Shaping a nanobody against a helix and a strand

A histidine stood out in this site, a polar ring on a helix that otherwise offered leucine, methionine and isoleucine. Nearby ran a strand with backbone groups available for hydrogen bonding. The target was a histidine kinase/HSP90-like ATPase domain-containing protein from an Actinomycetes bacterium, possibly just one domain of it, and the binder was a nanobody. Nothing here was measured: every structure and every effect on binding came from a predictive model.

Target sequence: MDEIEILLLGDLTISVAAPASETLMLLIDMAHELGEISYLDPSAGLLEIVIEFVEEPTSSVLLSMQGRGNATTEVFCSVEPLSGGVSPPADAVARLLHRTLIHADSP

Starting nanobody: QVQLVESGGGSVQAGGSLRLSCAASGNTFSLVIMGWFRQGPGKEREGVASILTLSGRTYYTDSVKGRFTISQDNAKNTIYLQMNSLKPEDTAMYFCAGGNTYRSVRLIAENFDYWGRGTQVTVSS

This is the structural model for those sequences.
């Protein structure tokens, strides 16, 4: 029962202390809690989630994984509204994702 | 390069059950989505059920919900379709399909990369 370290770095980057394959499984679990997966390409390291927000438009959140050696994966986040309007700021979405990952990885 | 081989088809009376199997071989670690399609006589191929292999999340077309169950055995690289309460309109050639990418339009044939040859299911009155 080892805890995986998950850190929010800078504006839009989440660092996960796990290889890309394990990180993807965590992101899929997170995605199912937050919304609907709209696109998944493991070989490209891409995962897209459609999230319904209370005060902002339903938005597409694109996650891009990049392995850093065999021990760490960096996850980059971008956000676009599905139609018109202003999506939540990407840094606010990154904080939501980080919080969700920490709770989803509870022992 | 993935090969899919279906088995378990046959003839059964209405109300009966069948279990289809699809064994995947080759470069199977890249399969993120697997599923079942069917094609009845004179009809277009339609999606039946699919499973997101990494999480086990399942999807079904409306006409089979509650009667059919898709499942997987990752140790054997195999998916199954348990078909209960079969009806004559379920008569079709059933195809296993697999894909390297998943898209939210889940039961469209164009989103799958690999296909089996099919196994026939015939349901009589």
């Amino acid at each position: 029962m080892d805890e995986i370290e998950i850190l929010l770095l800078g504006d839009l980057t989440i660092s996960v202390a796990a290889p890309a394959s394990e990180t993807l499984m965590l992101l899929i679990d997170m995605a199912h809690e937050l919304g609907e997966i709209s696109y998944l390409d493991p070989s490209a390291g891409l995962l897209e989630i459609v999230i319904e927000f209370v005060e902002e438009p339903t938005s597409s959140v694109l996650l891009s994984m990049q392995g850093r050696g065999n021990a760490t994966t960096e996850v980059f986040c971008s956000v676009e509204p599905l139609s018109g309007g202003v999506s939540p700021p990407a840094d606010a979405v990154a904080r939501l994702l980080h919080r969700t990952l920490i709770h989803a990885d509870s022992p | 390069q993935v090969q899919l081989v279906e088995s378990g088809g046959g003839s059964v009376q209405a109300g009966g059950s069948l279990r289809l199997s699809c064994a995947a071989s080759g470069n199977t670690f890249s399969l993120v989505i697997m599923g079942w399609f069917r094609q009845g006589p004179g009809k277009e191929r339609e999606g039946v059920a699919s499973i997101l292999t990494l999480s086990g999340r399942t999807y079904y077309t409306d006409s089979v919900k509650g009667r059919f169950t898709i499942s997987q055995d990752n140790a054997k690289n195999t998916i199954y379709l348990q078909m209960n309460s079969l009806k004559p309109e379920d008569t079709a050639m059933y195809f296993c399909a697999g894909g390297n990418t998943y898209r939210s339009v889940r039961l469209i044939a164009e989103n799958f990369d690999y296909w089996g040859r099919g196994t026939q299911v015939t349901v009589s009155s």

Numbering runs sequentially along each chain, and residues belong to the nanobody unless assigned to the target. At the start, CDR2 faced the target's helix at Ile28 and His32, CDR3 lay along the target's strand from Glu36 to Asp41, and Val32 of CDR1 met the target's Pro42. Each variant was built on, and compared with, the best design so far, which I'll call the template.

We begin in CDR3, with Thr101 to Ile, Ser104 to Leu and Arg106 to Thr. Thr101 had rested against the target's Asp41, Ser104 had touched the target's Ser38 and shared a backbone hydrogen bond with it, and Arg106 had formed a salt bridge with the target's Glu36. Predicted affinity increased greatly, and this variant became the template. Ile101 now also reached the target's Tyr39, Leu104 kept the backbone bond while adding the target's Glu36, and Val32 picked up the target's Leu40. Thr106 made no lasting contact. Broader packing may have outweighed the lost salt bridge, though no mutation could be credited individually.

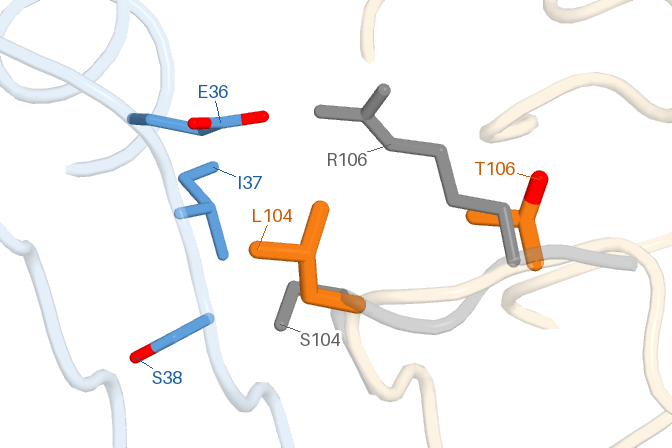
Ser104 to Leu and Arg106 to Thr beside target Glu36, Ile37 and Ser38, with old side chains gray, new ones orange and target residues blue. Throughout, dashed lines are the polar contacts of just the one model drawn; the text counts only contacts that most of the models share.

The next variant combined Val32 to Trp, Leu54 to Ala and Leu104 to Arg. Val32 had contacted the target's Leu40 and Pro42, Leu54 the target's Leu24 and Ile28, and Leu104 the target's Glu36 and Ser38. The result was a steep decrease in predicted affinity, so the template stayed. The model could not place this binder reliably. Crowding by tryptophan or lost helix packing from alanine were possible causes.

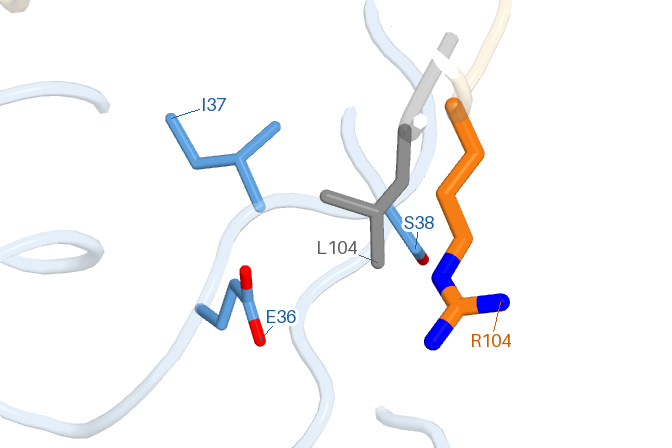
Leu104 to Arg near target Glu36, Ile37 and Ser38, with the variant laid onto the earlier pose.

Then came Leu54 to Phe, Ser55 to Arg, Ile101 to Leu and Tyr102 to Trp. On the target's helix, Leu54 had met Leu24 and Ile28, and Ser55 had hydrogen-bonded to His32. On the target's strand, Ile101 had covered Tyr39 and Asp41, while Tyr102 had leaned on Ile37 and Leu40, with a backbone bond to the latter. Predicted affinity decreased sharply, and the variant was dropped. No dependable binding arrangement emerged, perhaps because the larger side chains could not all fit.

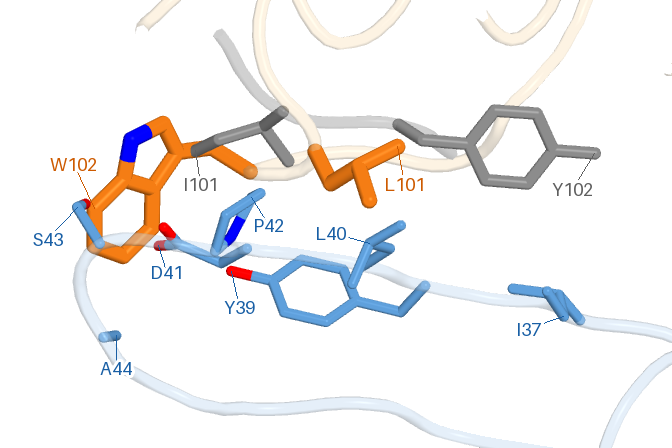
Tyr102 to Trp and Ile101 to Leu near target Ile37 and Tyr39 through Ala44, with the variant laid onto the earlier pose.

Ser55 to Ala, made alone, removed the hydroxyl from the serine that had hydrogen-bonded to the target's His32. Predicted affinity decreased, and serine stayed. Alanine only grazed the target's Ile28 and His32. A histidine ring can donate or accept a hydrogen bond, and losing this small polar partner probably explained the cost.

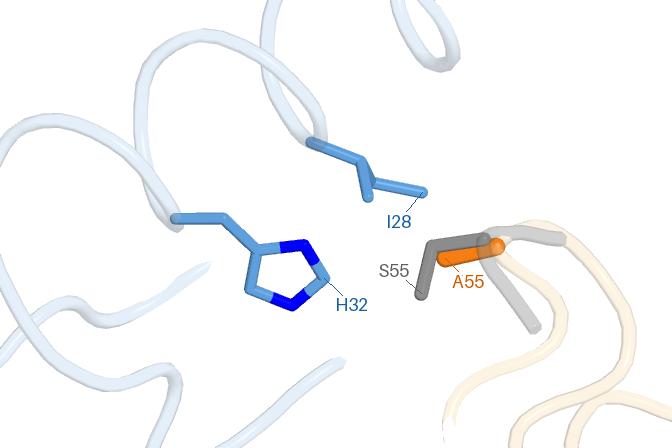
Ser55 to Ala beside target Ile28 and His32.

Another variant carried Leu52 to Ile, Ser55 to Gly, Ile101 to Thr and Leu104 to Ile. Leu52 had only brushed the target's His32, Ile37 and Leu40. Ser55 had bonded to the histidine, and Ile101 and Leu104 had lain along the strand. A large decrease in predicted affinity left the template unchanged. The binder's placement was uncertain, so the cause was too, although glycine, like alanine, lacked the serine's hydroxyl.

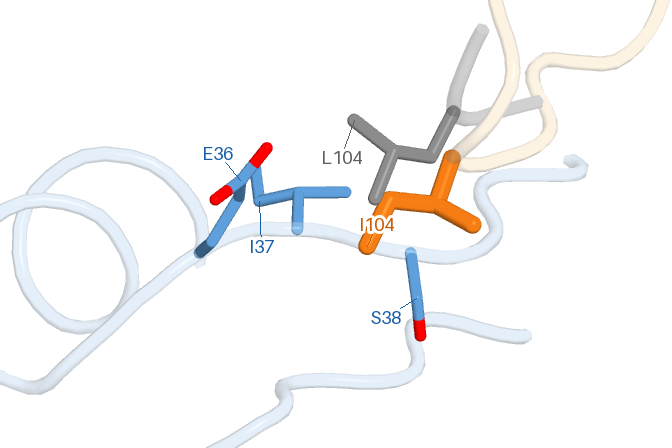
Leu104 to Ile beside target Glu36, Ile37 and Ser38.

Leu52 to Phe put a ring in place of the leucine that had skimmed the target's His32, Ile37 and Leu40. Here predicted affinity increased, giving a new template. Phe52 settled against the target's Ile28, Ile37 and Leu40, even as Val32 and Tyr102 gave up their packing on that Leu40. The larger side chain probably filled a hydrophobic space between helix and strand that leucine had left partly empty.

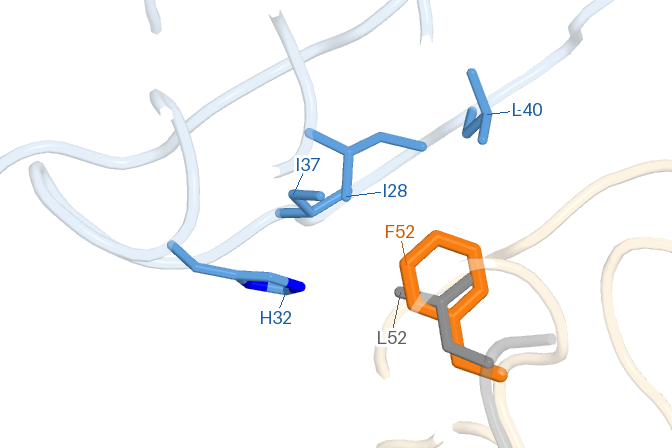
Leu52 to Phe among target Ile28, His32, Ile37 and Leu40.

Back in CDR3 came Gly99 to Ser, Asn100 to Glu and Ile108 to Ala. Only Asn100 had touched the target, lightly, at Leu40 and Pro42. This set increased predicted affinity and was carried forward. Glu100 remained just as peripheral and the other two stayed off the interface, but Tyr102 regained its packing on the target's Leu40. The mutations may have adjusted the loop's shape, since their own contacts offered no explanation.

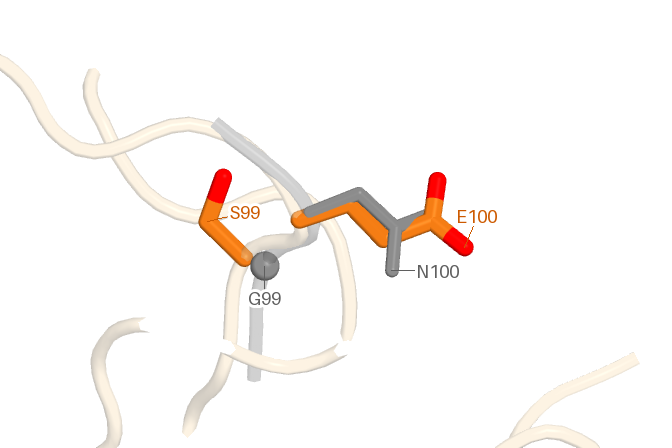
Asn100 to Glu and Gly99 to Ser, with no target residue close enough to draw.

Val32 to Phe, Arg57 to Leu, Ile101 to Asn and Leu104 to Arg were tried together. The old residues had packed against the target at Pro42, at His32, at Tyr39 and Asp41, and at Glu36 and Ser38, respectively. Predicted affinity decreased heavily, and none was kept. The model found no convincing complex. As in the earlier variant with Trp32, a bulky ring at 32 came with Arg104, so their effects could not be separated.

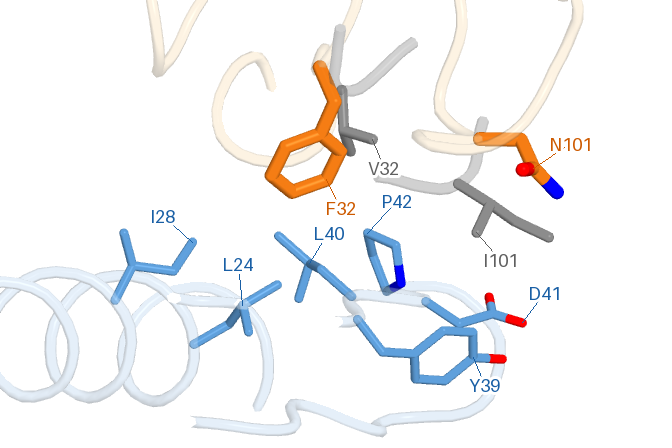
Val32 to Phe and Ile101 to Asn near target Leu24, Ile28 and Tyr39 through Pro42.

Next were Arg57 to Asn, Tyr102 to Val and Leu104 to Ser. Arg57 had lain against the target's His32, Tyr102 against the target's Ile37 and Leu40, and Leu104 against the target's Glu36 and Ser38. The template held, because predicted affinity decreased by a wide margin. This variant had no trustworthy pose. All three side chains had shrunk, which may have removed too much contact surface at once.

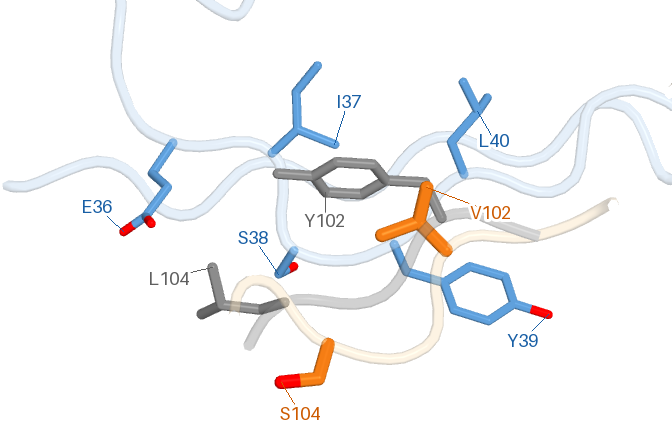
Tyr102 to Val and Leu104 to Ser along target Glu36 through Leu40, with the variant laid onto the earlier pose.

Tyr102 to Phe, Arg103 to Lys and Leu104 to Phe changed a continuous stretch of CDR3. Its ends had made backbone bonds to the target's Leu40 and Ser38, and Arg103 had rested on the target's Tyr39. Predicted affinity showed a large decrease, and the variant was set aside. Its position on the target was unresolved, suggesting that this stretch was sensitive even to chemically similar replacements.

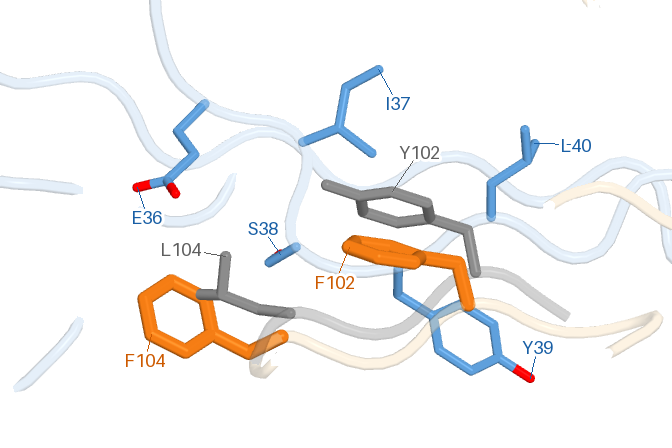
Leu104 to Phe and Tyr102 to Phe along target Glu36 through Leu40, with the variant laid onto the earlier pose.

Thr28 to Ala altered a CDR1 residue that had made no lasting contact with the target. Predicted affinity was essentially unchanged, so the template stood. Alanine stayed off the interface as well, which probably explained the indifference.

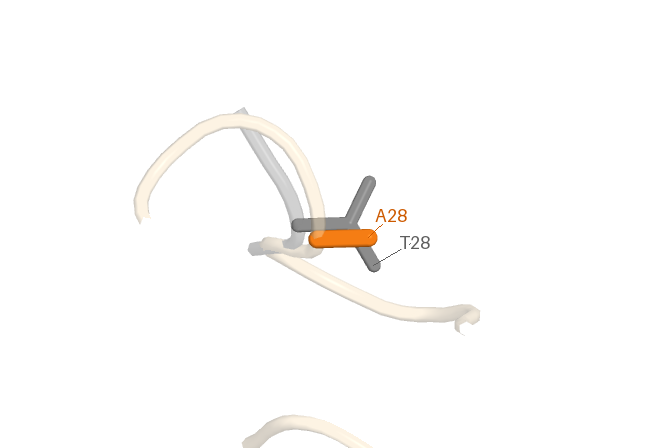
Thr28 to Ala, with no target residue near enough to show.

Ala109 to Pro changed a CDR3 residue that had also been clear of the target. There was no appreciable change in predicted affinity, and alanine was retained. Proline made no steady contact, and the loop apparently tolerated its rigidity.

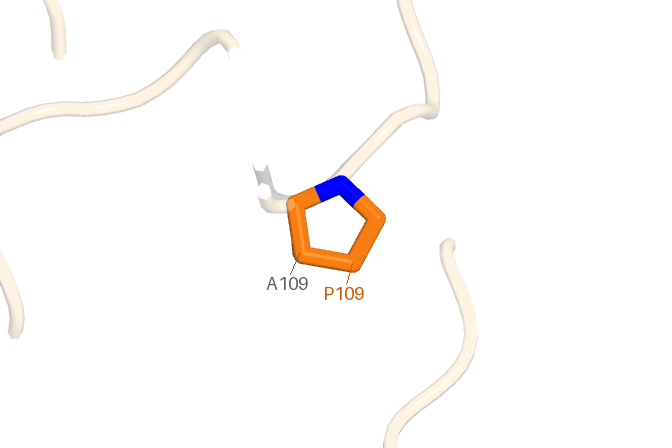
Ala109 to Pro, with no target residue within drawing range.

Thr28 to Ala returned alongside Phe29 to Ser, Tyr59 to Thr and Phe112 to Tyr. None of the old residues had held a steady contact with the target. Together they increased predicted affinity, and all entered the template. The new residues stayed off the target too, yet Ser55 now packed against the target's His32 and Tyr102 against the target's Ser38. The benefit was presumably indirect, through loop positioning, and Ala28 alone had not produced it.

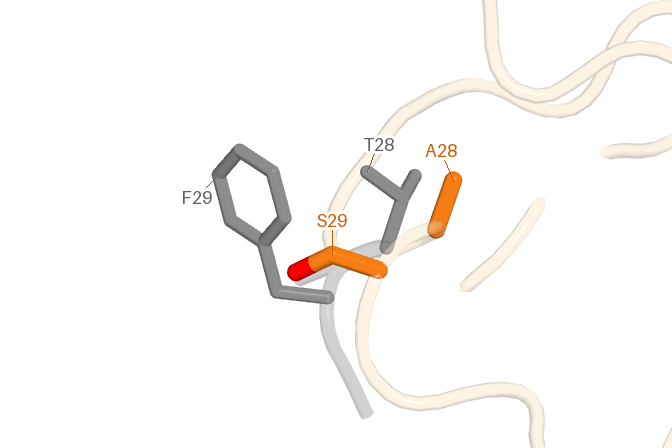
Thr28 to Ala and Phe29 to Ser, with no target residue close enough to appear.

Leu104 to Ser restored the starting residue where leucine had touched the target's Glu36 and Ser38. Predicted affinity stayed about level, and the template kept its leucine. Serine lost the packing but preserved the backbone bond to the target's Ser38. That bond apparently mattered more than leucine's bulk, which cautioned against crediting Leu104 for the first variant's gain.

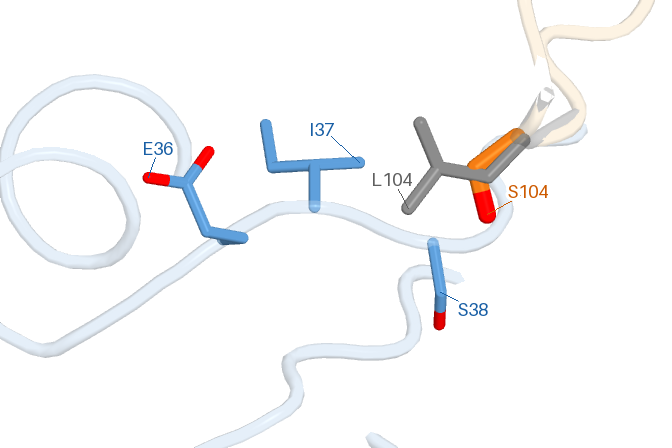
Leu104 to Ser beside target Glu36, Ile37 and Ser38.

Tyr102 to Phe, now alone, removed the hydroxyl from a residue that had packed on the target's Ile37, Ser38 and Leu40 and made a backbone bond to that Leu40. Predicted affinity decreased dramatically, so tyrosine stayed. The binder shifted to a different pose, with Phe102 only glancing off the target's Arg99. The hydroxyl may have helped position the ring, but the contacts did not explain so large an effect.

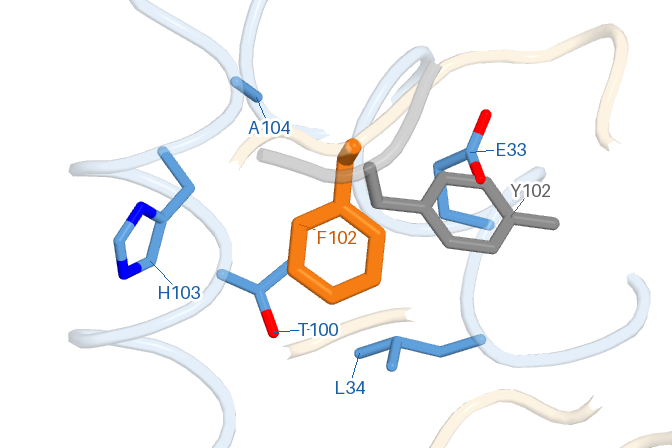
Tyr102 to Phe near target Glu33, Leu34, Thr100, His103 and Ala104, with the old binder laid onto the new pose.

Tyr102 to Leu replaced the same strand-hugging ring with an aliphatic side chain. Predicted affinity decreased, though less than with phenylalanine, and the template was retained. Leucine kept the backbone bond to the target's Leu40 but lost the packing, which probably accounted for the cost. Since leucine also lacked a hydroxyl, that group was evidently not essential for pairing with the strand.

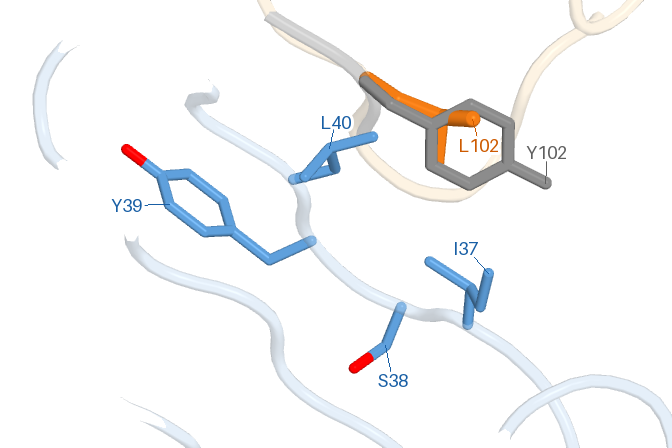
Tyr102 to Leu beside target Ile37, Ser38, Tyr39 and Leu40.

The best design overall was that standing template, with Ala28, Ser29, Phe52, Thr59, Ser99, Glu100, Ile101, Leu104, Thr106, Ala108 and Tyr112. Its predicted affinity had increased greatly over the start, and its interface was modelled with confidence.

Final nanobody: QVQLVESGGGSVQAGGSLRLSCAASGNASSLVIMGWFRQGPGKEREGVASIFTLSGRTTYTDSVKGRFTISQDNAKNTIYLQMNSLKPEDTAMYFCAGSEIYRLVTLAAENYDYWGRGTQVTVSS

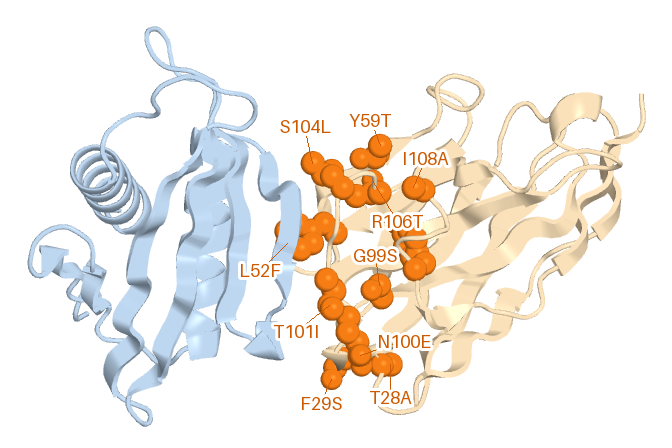
The whole final complex, with the target pale blue, the binder pale orange and side chains that differ from the start as orange spheres.

So what did this target want? The predictions favored a CDR3 paired through backbone bonds from positions 102 and 104 to the target's Leu40 and Ser38. Tyrosine was preferred at 102, while 104 accepted leucine or serine. They also favored a large hydrophobic ring at 52, spanning the target's helix and strand, and a small hydrogen-bonding serine at 55 for the target's His32.

Less directly tested support came from Ile101 and Arg103 on the target's Tyr39, Leu54 on the target's Met25 and Ile28, Arg57 on the target's His32, and Val32 on the target's Pro42. The salt bridge from 106 appeared dispensable, and changes away from the interface could help. The predictions argued most clearly against replacing Tyr102 or removing the hydroxyl of Ser55, and more tentatively against bulky rings at 32 or arginine at 104, which appeared only in combinations.